Designing a binder around a histidine and its arginine neighbors

A histidine sits at the center of this site, with both a flat aromatic ring and nitrogens that can hydrogen-bond, and positively charged arginines lie around it. It belongs to a transcriptional regulator from Xanthomonadaceae, and the sequence used here may be only one domain of that protein. The binder is a 72-residue minibinder made of helices. All the structures and binding effects described here were computed by a structure prediction model; none was measured in a laboratory.

Target sequence: MVLTIGINMVFTIPMNPVEHAIEILGSAAALARACHQKPQAITRWRRSGRVPAHHAAAIESATGGTVSRHALRPDVFGAASDTQEVA
Starting binder sequence: PSDEEIDIVIDDLIDWLEDNGKKELAEALRRAKKKGSRREKKKAIRKAAEEMEEKGSDLGEIISKGMSVVDA

Predicted structure:
Amino acid sequence: MVLTIGINMVFTIPMNPVEHAIEILGSAAALARACHQKPQAITRWRRSGRVPAHHAAAIESATGGTVSRHALRPDVFGAASDTQEVA
Amino acid sequence: PSDEEIDIVIDDLIDWLEDNGKKELAEALRRAKKKGSRREKKKAIRKAAEEMEEKGSDLGEIISKGMSVVDA
Repeated sequence: MVLTIGINMVFTIPMNPVEHAIEILGSAAALARACHQKPQAITRWRRSGRVPAHHAAAIESATGGTVSRHALRPDVFGAASDTQEVA
Repeated sequence: PSDEEIDIVIDDLIDWLEDNGKKELAEALRRAKKKGSRREKKKAIRKAAEEMEEKGSDLGEIISKGMSVVDA
């Protein structure tokens, strides 16, 4: 028996990778410390949705690989192979 | 490449240059972003990418992206 439950999938909205990293680390301050940056830099990254490419590896490491450099900057590192578009 | 792609590459290089004490090159990139033609922007990107490579950076993907923008 297969139960198709689509309702809860609606609440699983893809997050901005910056917001996802903040959620995993627990705070924007934690992300700033992981990158050796001031909190103001994190505020700018949250607004733009983009991190400087040379910080992407530090963020990937800090999140244990959950937020990869490919998710953060696909334009620089290429798209993540495990990323699926859920339409 | 679009003007946005060029400007994003400039922003990445500025951030790296400042972290590595190359503030004069970073300022040159800021000026090129603000008032430079596409040609001036590409020229500044090339100089920054060469500095990054010369310093032995292991961020080859950023260098490669910068050069692809310059050569396109």

The histidine is H54 of the target. In the starting model, five binder residues touched it: D15, W16 and D19 from helix 1, L59 from a loop, and I62 from helix 4. Elsewhere, I8 lay against target R50, D12 formed a salt bridge with R73 and a hydrogen bond to the backbone of A53, and E61 rested on V76 and F77. This was the first parent sequence, the one each new design was compared with until a better one replaced it.

The first design combined I8L, D11M, D12S and L59V. I8 covered R50, D11 only grazed it, D12 held R73 and A53, and L59 leaned on H54. The combination is expected to be a far weaker binder, and the parent sequence stayed. The model gave no dependable placement, so no new contacts can be read. Serine's lack of charge, which rules out the salt bridge to R73, may have contributed, but the four substitutions cannot be separated.

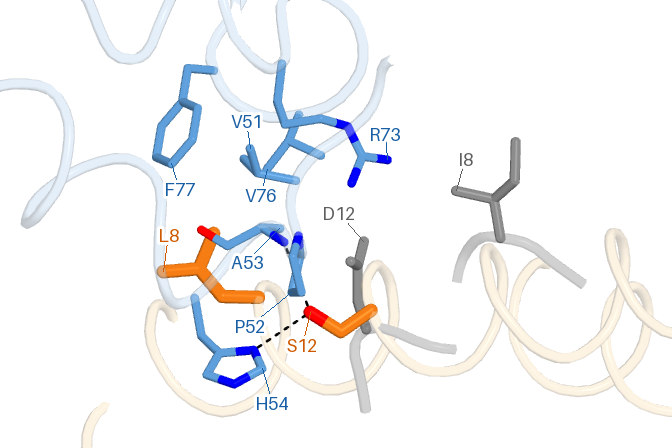
Close-up of I8L and D12S, with the old side chains in gray, the new ones in orange and target residues including A53, H54 and R73 in blue. These views use one predicted model apiece and draw its polar contacts as dashes; the text counts only contacts that most of the models share.

Next came a single substitution, D15N. In helix 1, D15 lay against target P52 and H54. The modelled interaction got much weaker, and the parent sequence was kept. No trustworthy interface was left to inspect. Asparagine is close to aspartate in size but uncharged, so the likely loss was a negative charge facing an arginine-rich surface.

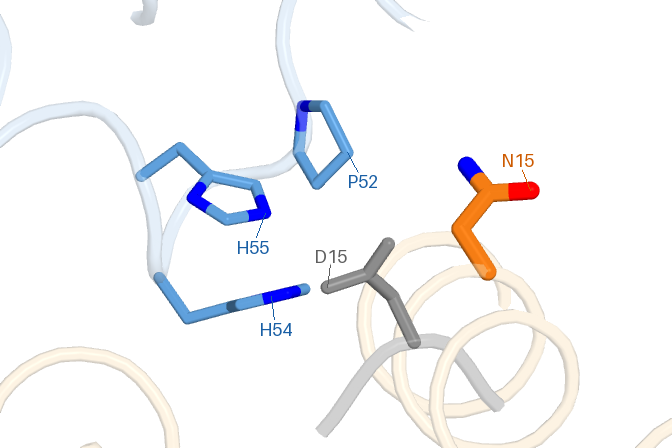
Close-up of D15N beside target residues P52, H54 and H55.

G60N changed a residue at the start of helix 4 that had no lasting contact with the target. The design is expected to be a weaker binder, so G60 remained. N60 made no steady contact either, and the contacts do not explain the drop.

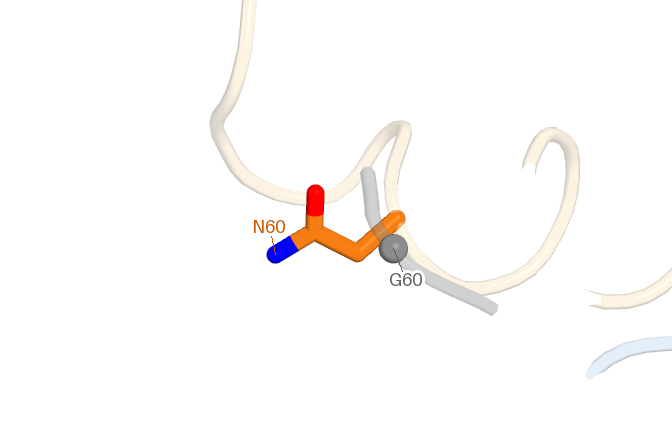
Close-up of G60N, with no target residue near enough to be drawn.

The following design paired I8D with D15L, placing a charge where I8 had covered R50 and a greasy side chain where D15 had met P52 and H54. It was predicted to bind far more weakly and was not carried forward. Its pose was too uncertain to show new contacts. Losing the charge at position 15 is a plausible factor, though the pair does not show how much each change mattered.

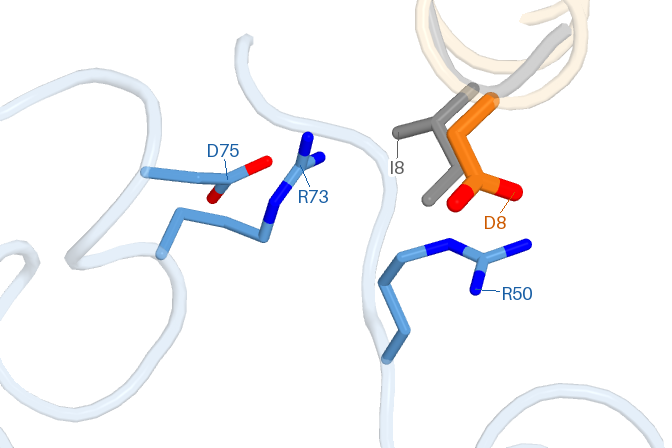
Close-up of I8D laid onto the earlier design's pose, near target residues R50, R73 and D75.

K47R and G66F were then made together, in helix 3 and helix 4. Neither original residue had a steady contact with the target. This design is expected to be a stronger binder, and it became the parent sequence. R47 and F66 did not touch the target either, but I62 now also packed against F77. The gain may have come indirectly, through the binder's own shape, and it cannot be assigned to either substitution.

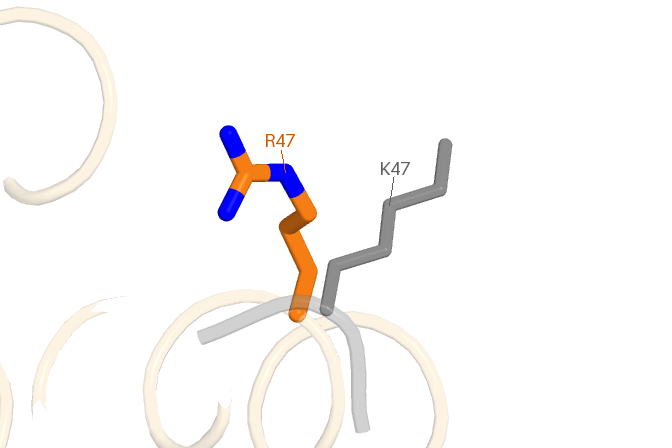
Close-up of K47R, with no target residue near enough to be drawn.

I8N was tested alone, at the position that covered R50. The modelled interaction got weaker, and I8 stayed. N8 still lay against R50 and hydrogen-bonded to it through its own backbone, while D12 gained a salt bridge with R50. Those additions did not make up the difference, perhaps because asparagine is polar and offers less greasy surface than isoleucine.

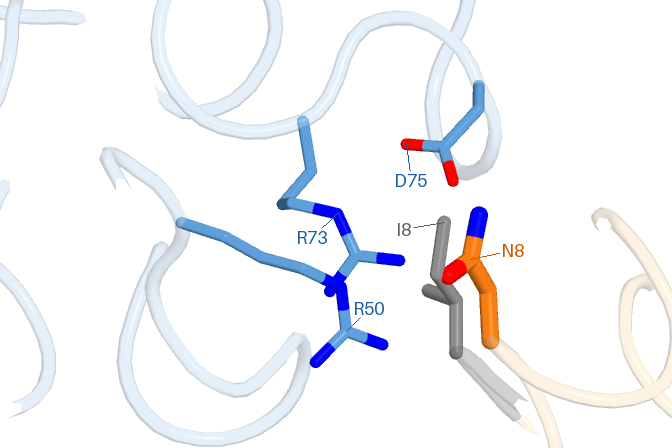
Close-up of I8N near target residues R50, R73 and D75.

I8P put proline at the same place, again in exchange for the isoleucine resting on R50. This too is expected to be a weaker binder, and the parent sequence was unchanged. P8 made only slight contact with R50, R73 and D75. D12 gained a salt bridge with R50 and E61 one with R69, but I62 lost its contact with V76. Proline's smaller side chain probably covered R50 less well.

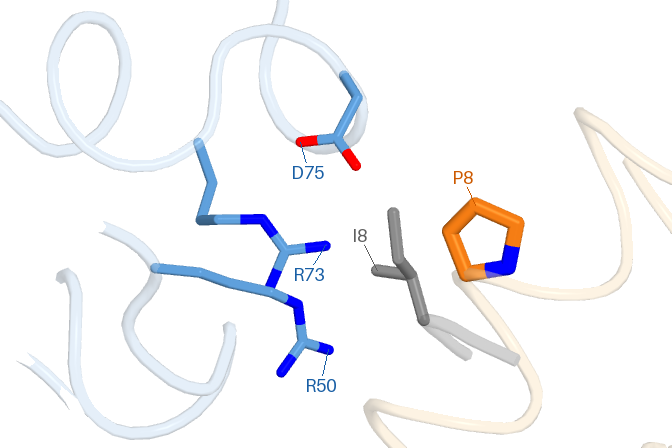
Close-up of I8P near target residues R50, R73 and D75.

Another design joined D11P, D12Y, W16R and E61Q. In the parent model, D11 formed a salt bridge with R50, D12 held R73 and the backbone of A53 while touching P52, W16 packed on H54, and E61 packed on F77. The combination was predicted to be a much weaker binder and was set aside, with no reliable contacts to report. It removed three negative charges and added a positive one opposite an arginine-rich surface, a likely mismatch, although the individual effects are unknown.

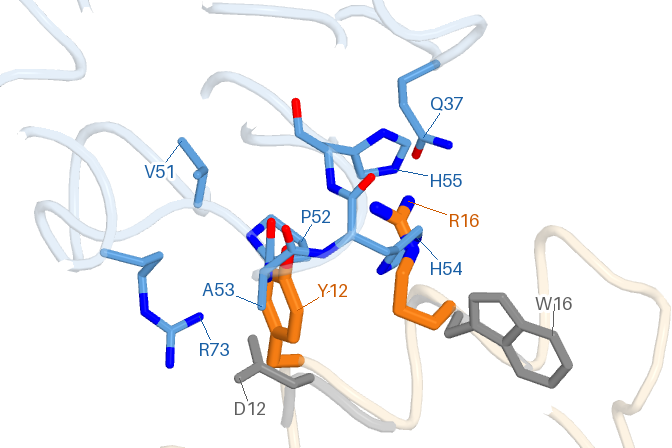
Close-up of D12Y and W16R laid onto the earlier design's pose, near target residues including A53, H54 and R73.

W16N and D19Y came as a pair. W16 packed on H54, and D19 hydrogen-bonded to Q37, H54 and H55. The modelled interaction became far weaker, leaving the parent sequence in place. The prediction gave no firm picture of N16 or Y19. Asparagine lacks the aromatic surface that had met H54, but the pair does not isolate that loss from the change at D19.

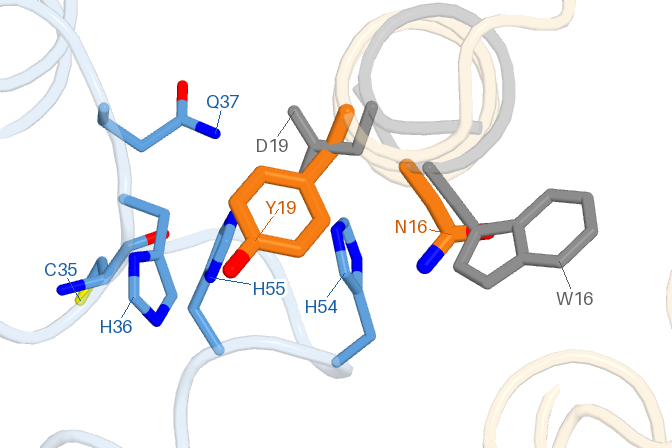
Close-up of W16N and D19Y laid onto the earlier design's pose, near target residues including Q37, H54 and H55.

I8Y, W16K, D19Q and K65A were then combined. The original residues touched R50, H54, the polar group of Q37, H54 and H55, and V76, respectively. The result is expected to be a far weaker binder and was dropped. Its contacts could not be resolved with confidence. Swapping an aromatic side chain for a positive one beside H54 may have hurt, but any of the four could have contributed.

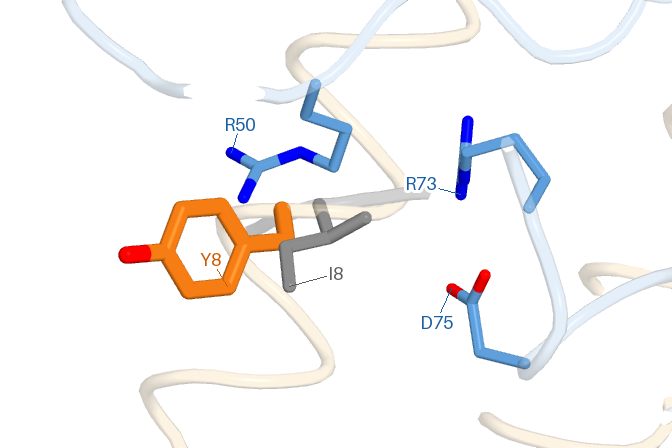
Close-up of I8Y laid onto the earlier design's pose, near target residues R50, R73 and D75.

W16F was a lone substitution at the tryptophan packed on H54. It is expected to be a stronger binder, and F16 was carried forward. F16 still packed on H54, while D12 lost its packing contact with A53. Phenylalanine keeps an aromatic face in a smaller side chain, which may suit the space better, though the contact list alone does not account for the gain.

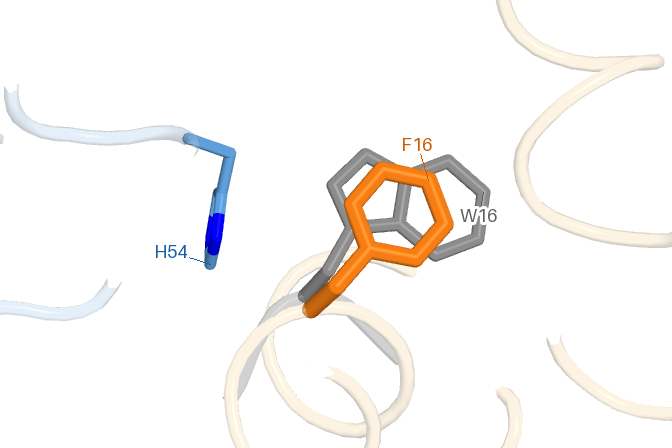
Close-up of W16F against target residue H54.

D19Y now appeared by itself, replacing the aspartate that hydrogen-bonded to Q37, H54 and H55. The predicted interaction was far weaker, so D19 was retained. No settled interface emerged for Y19. Tyrosine is much larger and has no negative charge, so it was probably a poor substitute in this polar spot.

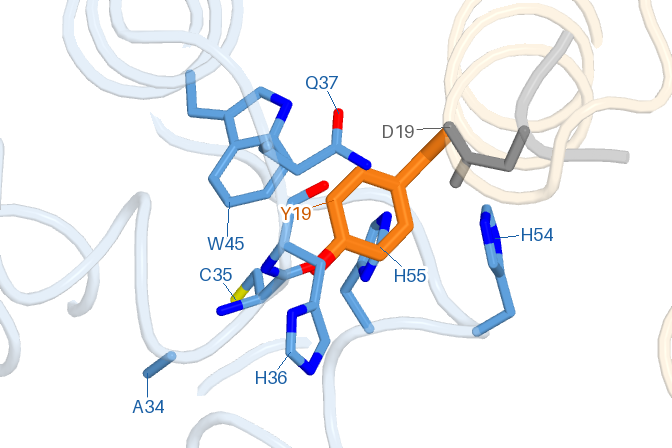
Close-up of D19Y laid onto the earlier design's pose, near target residues including Q37, H54 and H55.

D15N was also modelled in the updated parent sequence, where D15 packed on P52. Once more the design is expected to be a much weaker binder, and the aspartate stayed. The new placement was too unsure to interpret. As before, the simplest inference is that the missing negative charge mattered, since the two side chains are so similar in size.

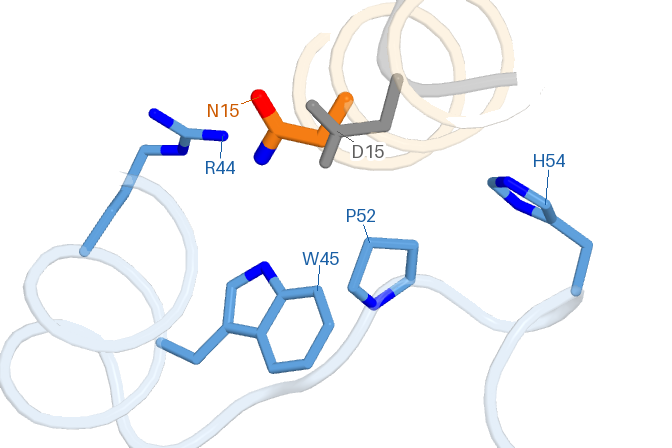
Close-up of D15N laid onto the earlier design's pose, near target residues R44, W45, P52 and H54.

D19R, M52L, L59F and I62Y formed the next combination. D19 made its three hydrogen bonds, M52 and L59 lightly brushed H54, and I62 packed on A53, H54 and F77. This design was predicted to bind far more weakly and was not kept. None of its new contacts could be trusted. Arginine at position 19 reversed the charge there, a plausible problem, but the larger side chains at 59 and 62 may also have played a part.

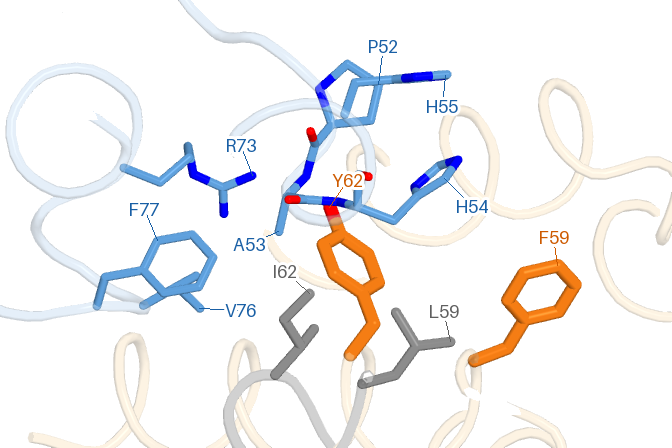
Close-up of L59F and I62Y laid onto the earlier design's pose, near target residues including A53, H54 and F77.

D11Q, D15Q, E61L and I62V were made together. The parent residues gave a salt bridge to R50, packing on P52, packing on F77, and packing on A53, H54 and F77. The modelled interaction got far weaker, and all four substitutions were discarded. The interface could not be read afterward. Three negative charges had been removed near the arginines, which probably mattered, though their shares cannot be divided.

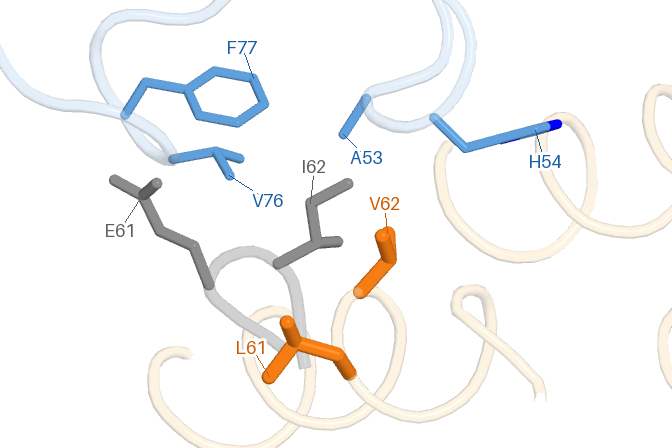
Close-up of E61L and I62V laid onto the earlier design's pose, near target residues A53, H54, V76 and F77.

I8V, D11E, D12G and F16L followed as a set. I8 packed on R50, D11 had its salt bridge with R50, D12 bound R73 and the backbone of A53, and F16 packed on H54. The set is expected to be a far weaker binder, so the parent sequence did not change. No contact could be assigned confidently. Glycine has no side chain to replace the links made by D12, a likely loss, but the design does not isolate it.

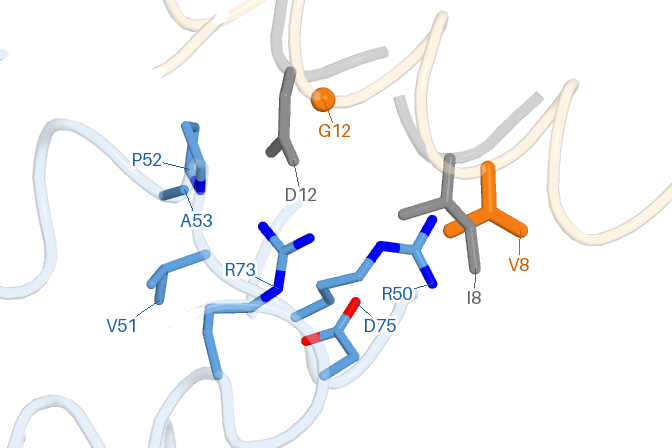
Close-up of I8V and D12G laid onto the earlier design's pose, near target residues including R50, A53 and R73.

E61I replaced the glutamate that packed on F77 from helix 4. The design is expected to be a weaker binder, and E61 was kept. I61 still packed on F77, so greasy contact alone was not enough. The lost negative charge is a possible reason, given the positive residues nearby.

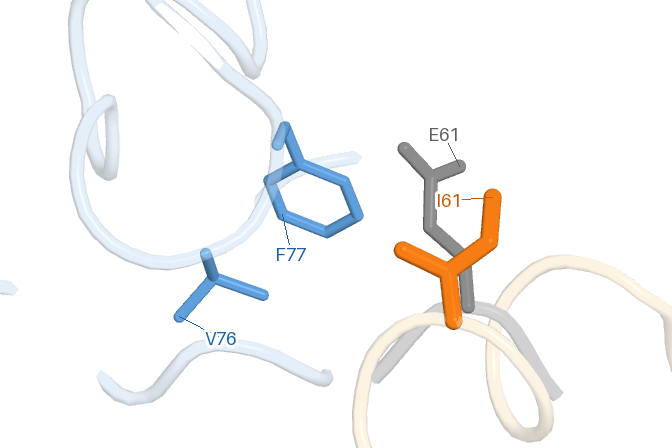
Close-up of E61I near target residues V76 and F77.

D7N, D11E, A32V and V70A were combined. Only D11 had a steady target contact, its salt bridge with R50. The modelled interaction got stronger, and the design became the parent sequence. E11 kept the salt bridge, as its matching charge would allow, while the other three new residues stayed clear of the target. The contacts do not show where the gain arose, and no single substitution can claim it.

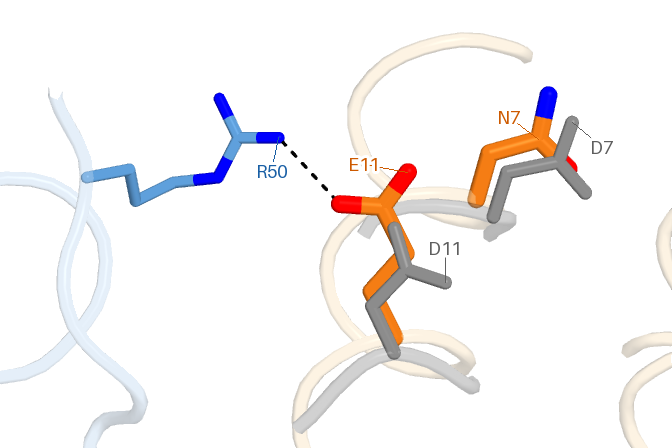
Close-up of D7N and D11E near target residue R50.

That design was the overall best, and it is expected to be a far stronger binder than the starting sequence. It carries K47R, G66F, W16F, D7N, D11E, A32V and V70A.

Final binder sequence: PSDEEINIVIEDLIDFLEDNGKKELAEALRRVKKKGSRREKKKAIRRAAEEMEEKGSDLGEIISKFMSVADA

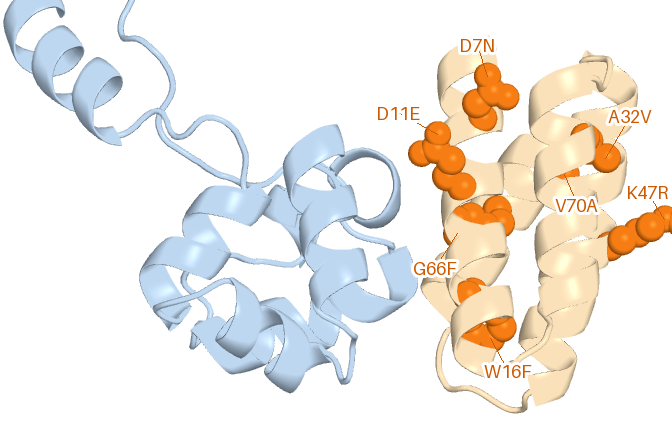
The whole final complex, with the target in pale blue, the binder in pale orange and the side chains that differ from the start as orange spheres.

What this target wants, according to the predictions, is a first helix that pairs negative charge with some greasy and aromatic surface. Position 15 gives the clearest case for charge: D15N alone was much weaker in two parent sequences, and in the final model D15 forms a salt bridge with R44. D19 is also favored, with its hydrogen bonds to Q37, H54 and H55, and tyrosine alone was a poor replacement. D12 links to R73 and A53, but it was only ever changed in combinations, so its importance is likely rather than isolated. An acidic residue at position 11 can reach R50, and glutamate was accepted in the best design.

Position 8 favors isoleucine over asparagine or proline against R50; the other replacements were never tested alone. Position 16 favors an aromatic side chain on H54, with phenylalanine preferred to tryptophan. On helix 4, E61 is favored over isoleucine beside F77, while I62 adds greasy contact with A53, H54 and F77. L59 and K65 also touch the target, but their individual value remains open. The predictions advise against removing negative charge near the arginines, and against assuming that a retained contact means retained strength. They also suggest that residues away from the interface can matter, though which of those changes helped is still unknown.